The binder covers a patch of the target where strands and loops meet. It is a mixed surface: several acidic side chains, a loop rich in asparagine, and a few greasy or aromatic residues between them. The target is a bacterial malectin domain-containing protein, possibly one domain of a longer chain.

Target sequence: MPNYLASVAASTAVVGADLFDGQVWARSPMNRALDGVACKGSAAAGDTQIEVYIDEVRVGDFYNNNTGFPNVDDLLPLERLGIPAGAQLRAIVRDAAATNPINVMVALEDV

The binder was a 64-residue minibinder that met this patch mainly through its second helix, with help from the first.

Starting binder sequence: SLEEAIAAVIGAIDFFAKRKHELKDSRSPEDRALFYNIKIIIHNLFTTVGYLRKALRRQRAANQ

The predicted pose of the binder on its target:
Amino acid sequence: MPNYLASVAASTAVVGADLFDGQVWARSPMNRALDGVACKGSAAAGDTQIEVYIDEVRVGDFYNNNTGFPNVDDLLPLERLGIPAGAQLRAIVRDAAATNPINVMVALEDV
Amino acid sequence: SLEEAIAAVIGAIDFFAKRKHELKDSRSPEDRALFYNIKIIIHNLFTTVGYLRKALRRQRAANQ
């Protein structure tokens, strides 16, 4: 199952940005499933927040646990949440710290 | 206090993270189910810390 990473540099000015903007995997001609999400940000748990969307449908909020890059054990499992062919996957920054980049991993599978 | 509540929730996160690490390589069905549930518990605790931090920021702003 492929895992994809997206990052944005450390800044409080990134609030409102889509971390998945420009990623070729953010939109696919195939039907897919979102199997998991993980978020890393600052070293202080809970002060970095992203909101994940499939087109206009909100999947949920994801807060950081620490700094660094997520690994597969960090993924919150989602019950194979369907992504229709052509749908745009987005991760909108809702809260950010100044000191650490935001690193988000998503697990996506073709259906 | 909100500061104390945040510290308590972070302590719980540390507890479950340690347990999650101890289970990560077990193949027993019971341990796999527990590992899965601990991931969900930790996620909810991260979210709780996030809410508490927002509440603390609001409290501090009101005290200016």
């Amino acid at each position: 199952m492929p895992n994809y990473l997206a990052s944005v540099a450390a800044s409080t000015a990134v609030v409102g940005a889509d971390l998945f903007d420009g990623q070729v995997w953010a939109r696919s001609p195939m039907n897919r499933a979102l199997d998991g999400v993980a978020c890393k940000g600052s070293a202080a748990a809970g002060d970095t927040q992203i909101e994940v969307y499939i087109d206009e449908v909100r999947v949920g909020d994801f807060y950081n646990n620490n700094t660094g890059f997520p690994n597969v054990d960090d993924l919150l499992p989602l019950e194979r949440l369907g992504i229709p062919a052509g749908a745009q996957l987005r991760a909108i920054v809702r809260d950010a710290a100044a000191t650490n980049p935001i690193n988000v991993m998503v697990a996506l599978e073709d259906v | 206090s909100l500061e104390e509540a945040i510290a308590a929730v972070i302590g719980a996160i540390d507890f479950f993270a340690k347990r999650k690490h101890e289970l990560k390589d077990s193949r027993s069905p019971e341990d796999r189910a527990l590992f899965y549930n601990i991931k969900i518990i930790i996620h909810n605790l991260f979210t709780t810390v996030g809410y508490l931090r927002k509440a603390l920021r609001r409290q501090r702003a009101a005290n200016q």

In the starting model, the binder's K20, on helix 1, hydrogen-bonded to the backbone of the target's D73. The rest came from helix 2. K39 bonded to the backbone of L75, and R53 to the backbone of A45. K54 and R57 both formed salt bridges with D95, and K54 also bonded to Q49. Between these, Y36 touched P77, H43 lay against F62 and L76, F46 met N65, T47 met Y63, and V49 met G46.

Every structure here, and every gain, loss or tie, was computed, not measured. Each trial was compared with the current lead, the best design up to that point. At each replacement, pause and guess before reading on.

Trial 1 was A17L, on helix 1. A17 had no steady contact with the target. The new version was more likely to bind, by the model, and became the current lead. L17 did not touch the target either, so the contacts do not explain the gain.

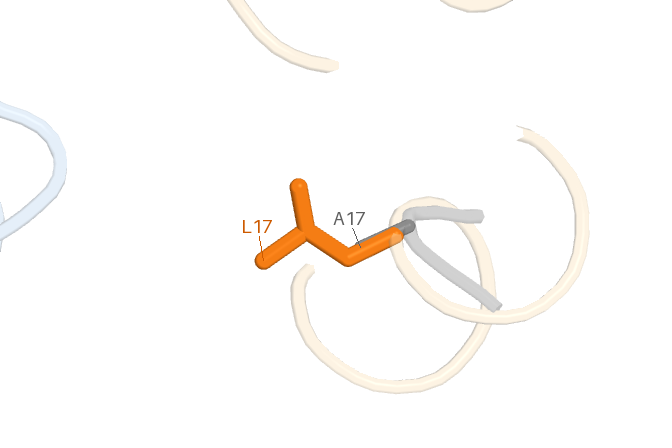
Close-up of A17L, with the old side chain in gray and the new one in orange; target residues are blue in these views, but none was close enough to be drawn here. The close-ups each come from a single predicted structure, whose polar contacts are dashed; a bond that most other predictions lack is treated as absent in the text.

Trial 2 was F35G, near the start of helix 2, where F35 lay against the target's D73. By the model, this design was less likely to bind, and the lead stayed. G35 made no steady contact, and K39 lost its bond to the backbone of L75, although I40 now touched P77. Glycine probably had too little bulk to replace the lost contact.

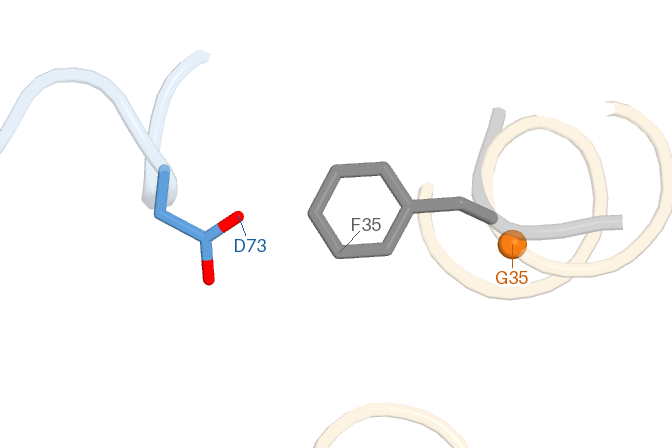
Close-up of F35G beside the target's D73.

Trial 3 joined three replacements, K20E/K24M/G50D. K20 bonded to the backbone of D73 and formed a salt bridge with D74, K24 brushed D73, and G50, on helix 2, sat lightly against G46 and Y63. The combination was far less likely to bind, by the model, so the lead held. The model could not place it reliably, leaving no new contacts to describe. One likely factor was charge: K20E set an acid near two target acids. The three effects cannot be separated.

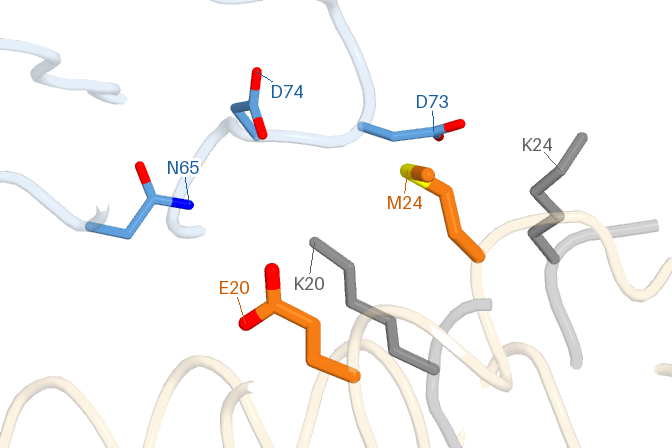
Close-up of K20E and K24M, with the target's N65, D73 and D74.

Trial 4 was H43Y, in the middle of helix 2. H43 rested against F62 and L76. The model rated the two versions about equally likely to bind, and the lead was kept. Y43 held both contacts and added a hydrogen bond to the backbone of D61. Both side chains are aromatic, which may be why either suited this greasy spot; the extra bond brought no predicted benefit.

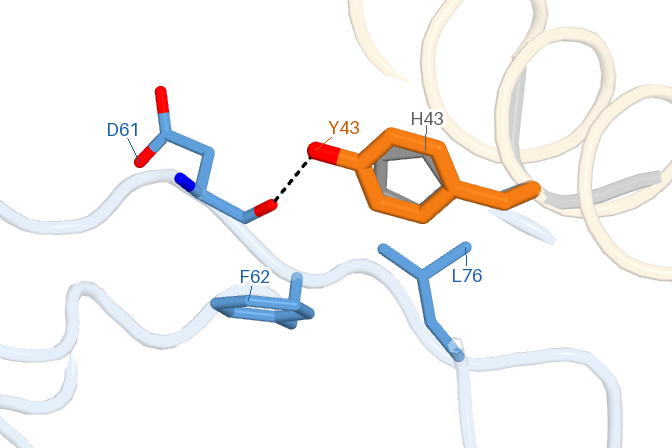
Close-up of H43Y, with the target's D61, F62 and L76.

Trial 5 put tyrosine at three helix 2 positions, F35Y/F46Y/R57Y. F35 touched D73, F46 touched N65, and R57 formed a salt bridge with D95. Taken together, these made the binder far less likely to bind, by the model, and the lead was unchanged. Again no reliable placement emerged. Losing the positive charge opposite D95 may have contributed, but no single replacement can be blamed.

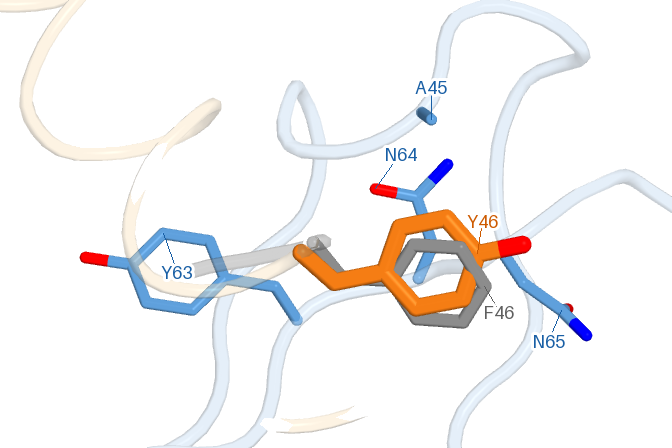
Close-up of F46Y, with the target's A45, Y63, N64 and N65.

Trial 6 was R53M, toward the far end of helix 2. R53 bonded to the backbone of A45 and lay against D47. With methionine there, the design was far less likely to bind, by the model, and was not carried forward. Its placement could not be trusted. Methionine is uncharged and could not replace arginine's hydrogen bond or its attraction to the acidic D47, a likely reason for the drop.

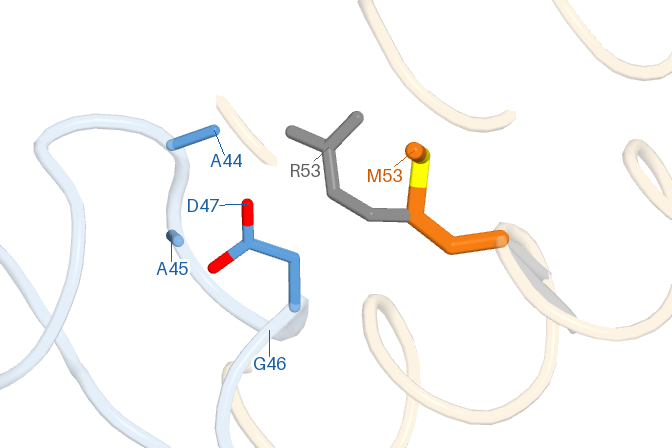
Close-up of R53M, with the variant laid onto the earlier design's pose, beside the target's A44, A45, G46 and D47.

Trial 7 returned to position 46 with F46S. The phenylalanine still lay against N65. This version was far more likely to bind, by the model, and became the new current lead. S46 made only light contact with G46, Y63, N64 and N65, while the neighboring I42 now met N65. A small polar side chain probably suited this asparagine-rich loop better than a greasy ring.

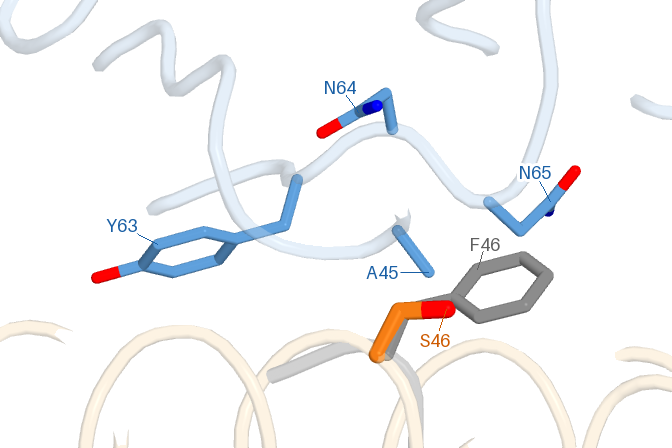
Close-up of F46S, with the target's A45, Y63, N64 and N65.

Trial 8 was V49A, on helix 2, where V49 touched A45 and G46. Binding was about as likely as before, by the model, and the lead remained. A49 kept a lighter touch on the same two residues. The valine's extra bulk apparently counted for little here.

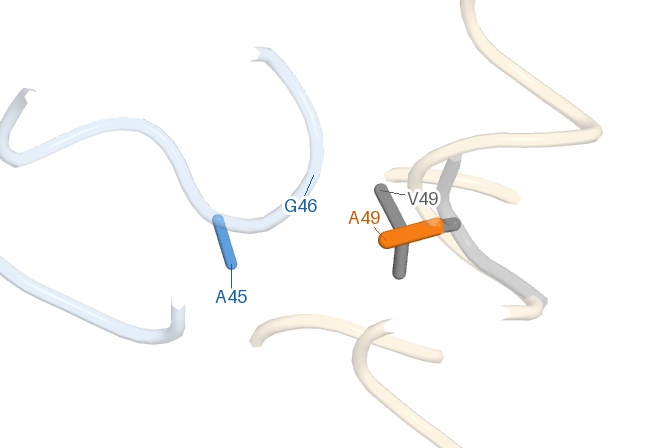
Close-up of V49A beside the target's A45 and G46.

Trial 9 was S28D, in the loop between the two helices. S28 had no steady contact with the target. The model saw essentially no change in the likelihood of binding, and the lead stayed put. D28 made no steady contact either, which fits the flat result.

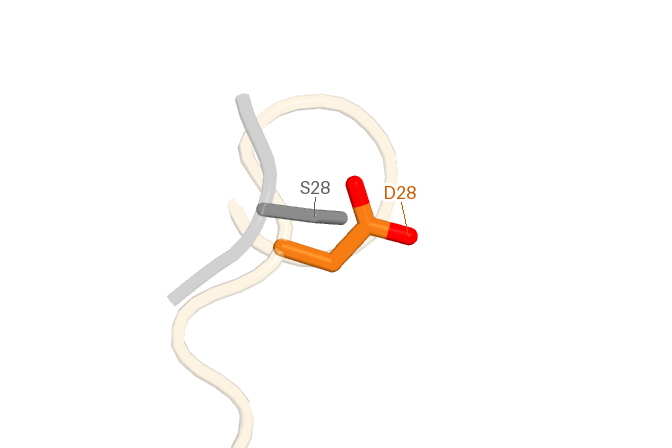
Close-up of S28D, with no target residue close enough to be drawn.

Trial 10 was K39D, on helix 2. K39 touched D73 and P77 and bonded to the backbone of L75. Its replacement was less likely to bind, by the model, so the lead did not change. D39 had only faint contact with D73, L75, L76 and P77, and the backbone bond was gone, though S46 now met N65. Placing a negative charge near the acidic D73 was probably unfavorable.

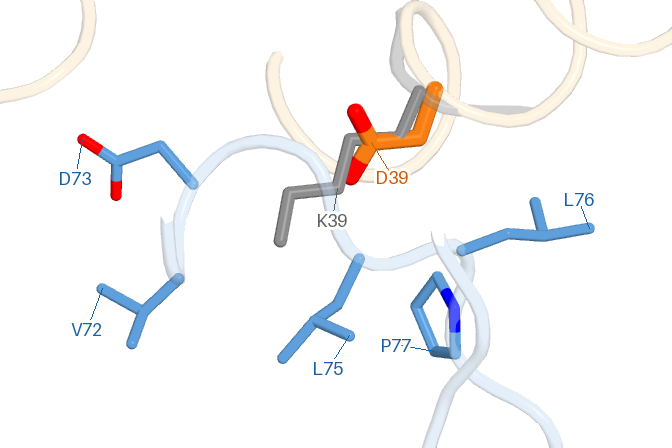
Close-up of K39D, with the target's V72, D73, L75, L76 and P77.

Trial 11 was G50H, one turn before K54 on helix 2. G50 sat lightly against G46 and Y63. By the model, the histidine version was less likely to bind, and it was set aside. Yet H50 gained a great deal: hydrogen bonds to Q49 and the backbone of G46, plus contact with Y63 and D95. H43 also reached Y63. Meanwhile K54 lost its bond to Q49 and its salt bridge with D95. The bulkier side chain may have cost more at K54 than it earned.

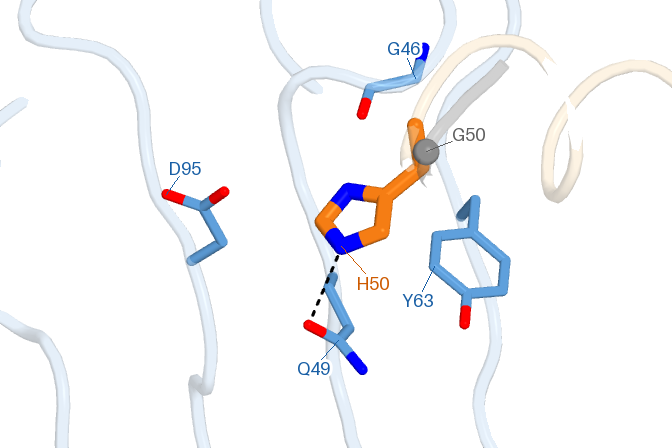
Close-up of G50H, with the target's G46, Q49, Y63 and D95.

Trial 12 combined I10T/K39L/V49A. I10, on helix 1, brushed A45; K39 touched D73 and P77 and bonded to the backbone of L75; V49 touched A45 and G46. The trio was more likely to bind, by the model, and became the current lead. T10 had no steady contact, L39 met D74 and P77, A49 met A45, and R53 added contact with A44. V49A alone had changed little against the same lead, so the gain probably came from I10T, K39L or the combination. Leucine's greasy side chain plausibly suited P77.

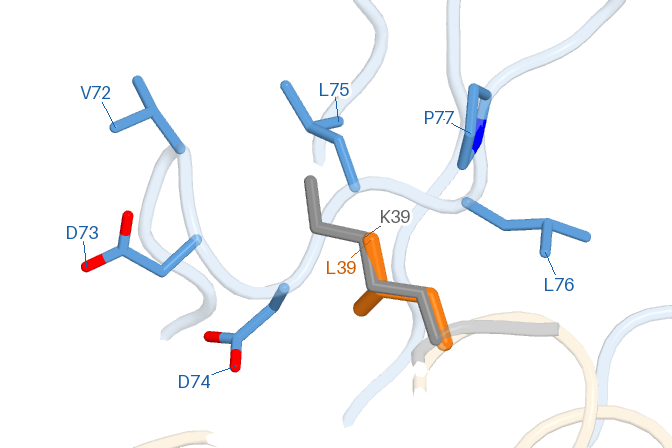
Close-up of K39L, with the target's V72, D73, D74, L75, L76 and P77.

Trial 13 was S46F, which restored the original phenylalanine in the newer background. S46 touched Y63. The result was far less likely to bind, by the model, and the lead stood. F46 reached Y63, N64 and N65, but contacts elsewhere disappeared: L39 with D74, I42 with N65, and R53 with G46. As before, a large greasy ring seemed a poor match for the polar loop.

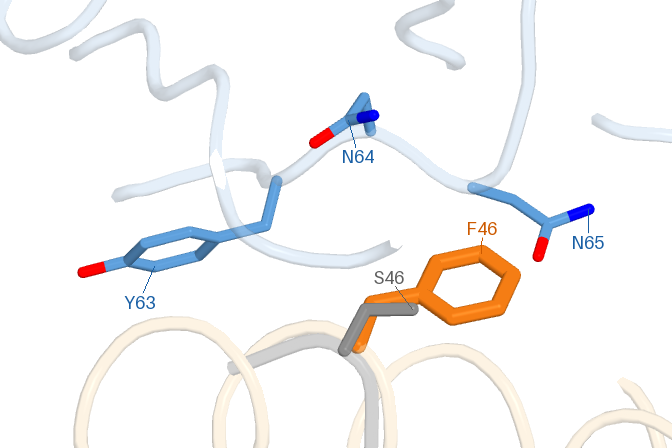
Close-up of S46F, with the target's Y63, N64 and N65.

Trial 14 was K54V, on helix 2. K54 bonded to Q49, touched Y63 and formed a salt bridge with D95. Without it, binding was far less likely, by the model, and the lead was retained. No dependable placement was found. Valine has no charge to offer D95, the likeliest reason for the fall.

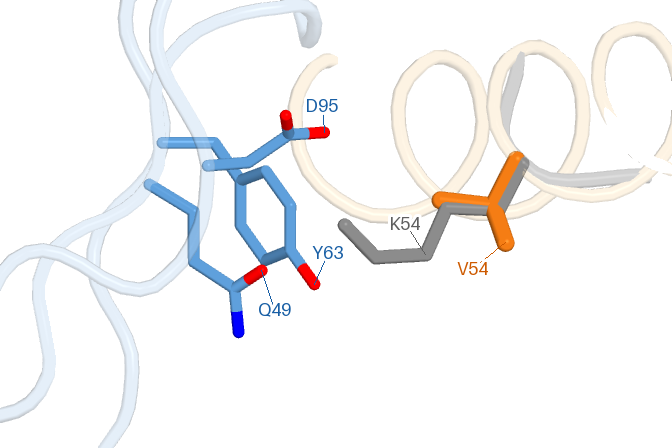
Close-up of K54V, with the variant laid onto the earlier design's pose, beside the target's Q49, Y63 and D95.

Trial 15 was S46Q, at the position where S46 touched Y63. The design was neither more nor less likely to bind, by the model, to any real degree, and the lead was kept. Q46 hydrogen-bonded to N65 and to the backbone of Y63, and also touched N64. L39 lost D74, however, and I42 lost N65. Glutamine's polarity seemed to suit the loop, with the new contacts perhaps offset by those lost.

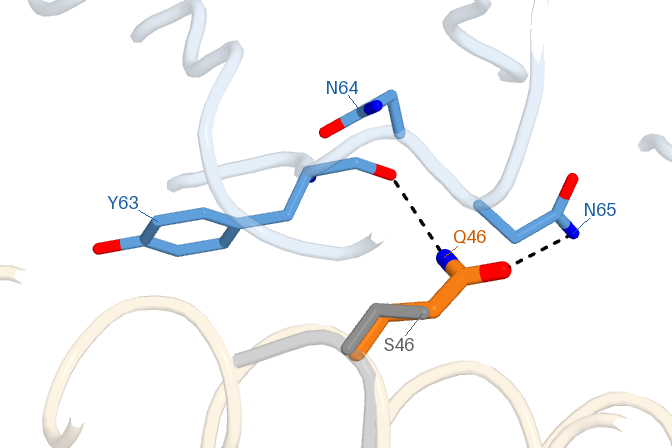
Close-up of S46Q, with the target's Y63, N64 and N65.

Trial 16 was Y36F/L39Y/S46Q, all on helix 2. Y36 touched P77, L39 touched D74 and P77, and S46 touched Y63. Together they were less likely to bind, by the model, and the lead remained. F36 had no steady contact. Y39 bonded to the backbone of D73 and met L75, L76 and P77, while Q46 kept its bonds to N65 and the backbone of Y63. Lost were K20's salt bridge with D74, F35's contact with D73 and I42's with N65. Since S46Q alone had been neutral, suspicion falls on Y36F, L39Y or the combination.

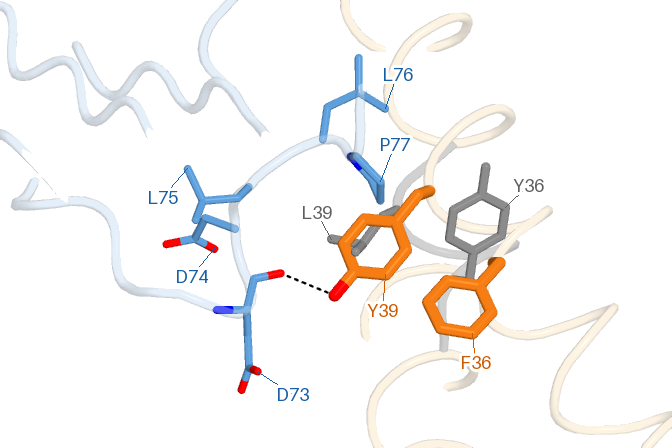
Close-up of L39Y and Y36F, with the target's D73, D74, L75, L76 and P77.

Trial 17 was F35P/Y51F/K54Y, also on helix 2. F35 touched D73, Y51 brushed Y63, and K54 held Q49, Y63 and D95. This design was far less likely to bind, by the model, and did not displace the lead. The binder settled in a different place, where Y54 met V57 and neither P35 nor F51 made steady contact. Loss of the lysine's charge probably mattered, though the three replacements cannot be untangled.

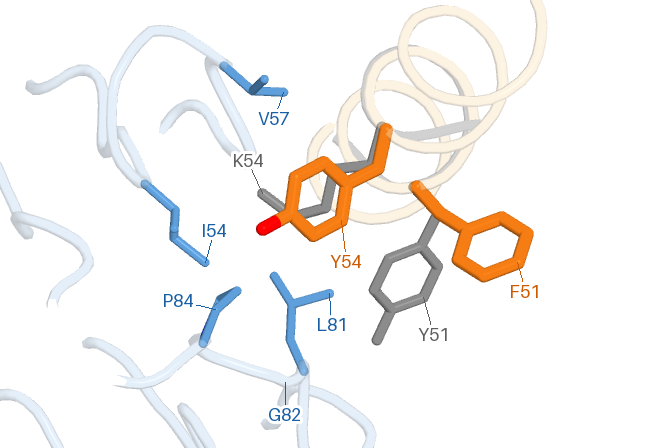
Close-up of K54Y and Y51F, with the old binder laid onto the new pose, beside the target's I54, V57, L81, G82 and P84.

The best design overall was therefore the lead set in trial 12, carrying A17L/F46S/I10T/K39L/V49A. It was far more likely to bind than the starting design, by the model.

Best design sequence: SLEEAIAAVTGAIDFFLKRKHELKDSRSPEDRALFYNILIIIHNLSTTAGYLRKALRRQRAANQ

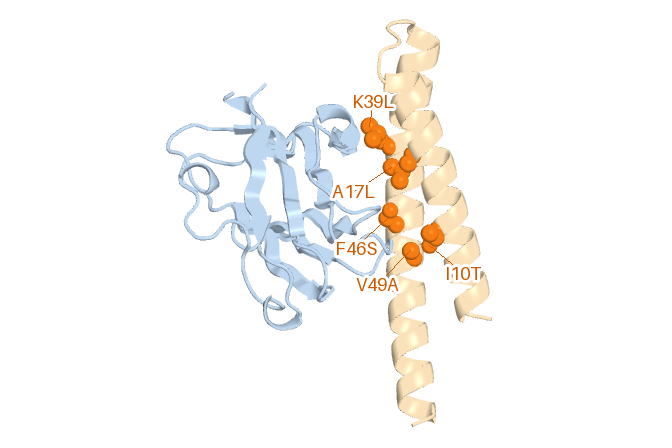
The whole final complex, with the target in pale blue, the binder in pale orange, and the side chains that differ from the start as orange spheres.

What did this target want from a binder? The predictions favored positive charge where the surface is acidic. Lysine at 54, facing D95 and Q49, and arginine at 53, facing D47 and the backbone of A45, had the clearest support, since K54V and R53M each failed alone in the model. K20 near D73 and D74, and R57 near D95, fit the same pattern, but were replaced only alongside other residues.

Position 46, facing the asparagine loop, favored a polar side chain without an aromatic ring: serine and glutamine scored alike, and phenylalanine fared far worse. At 43, either histidine or tyrosine served against F62 and L76. At 35, phenylalanine was favored over glycine. Position 39 tolerated lysine and perhaps preferred leucine, while aspartate was unfavorable. Alanine was enough at 49, and glycine at 50 was better than histidine, which came with the loss of K54's contacts.

The things to avoid, then, were acids beside the target's own acids, greasy replacements for the key lysine and arginine, and new contacts that cost an established salt bridge. A17L remains a reminder that some predicted gains have no explanation in the contacts.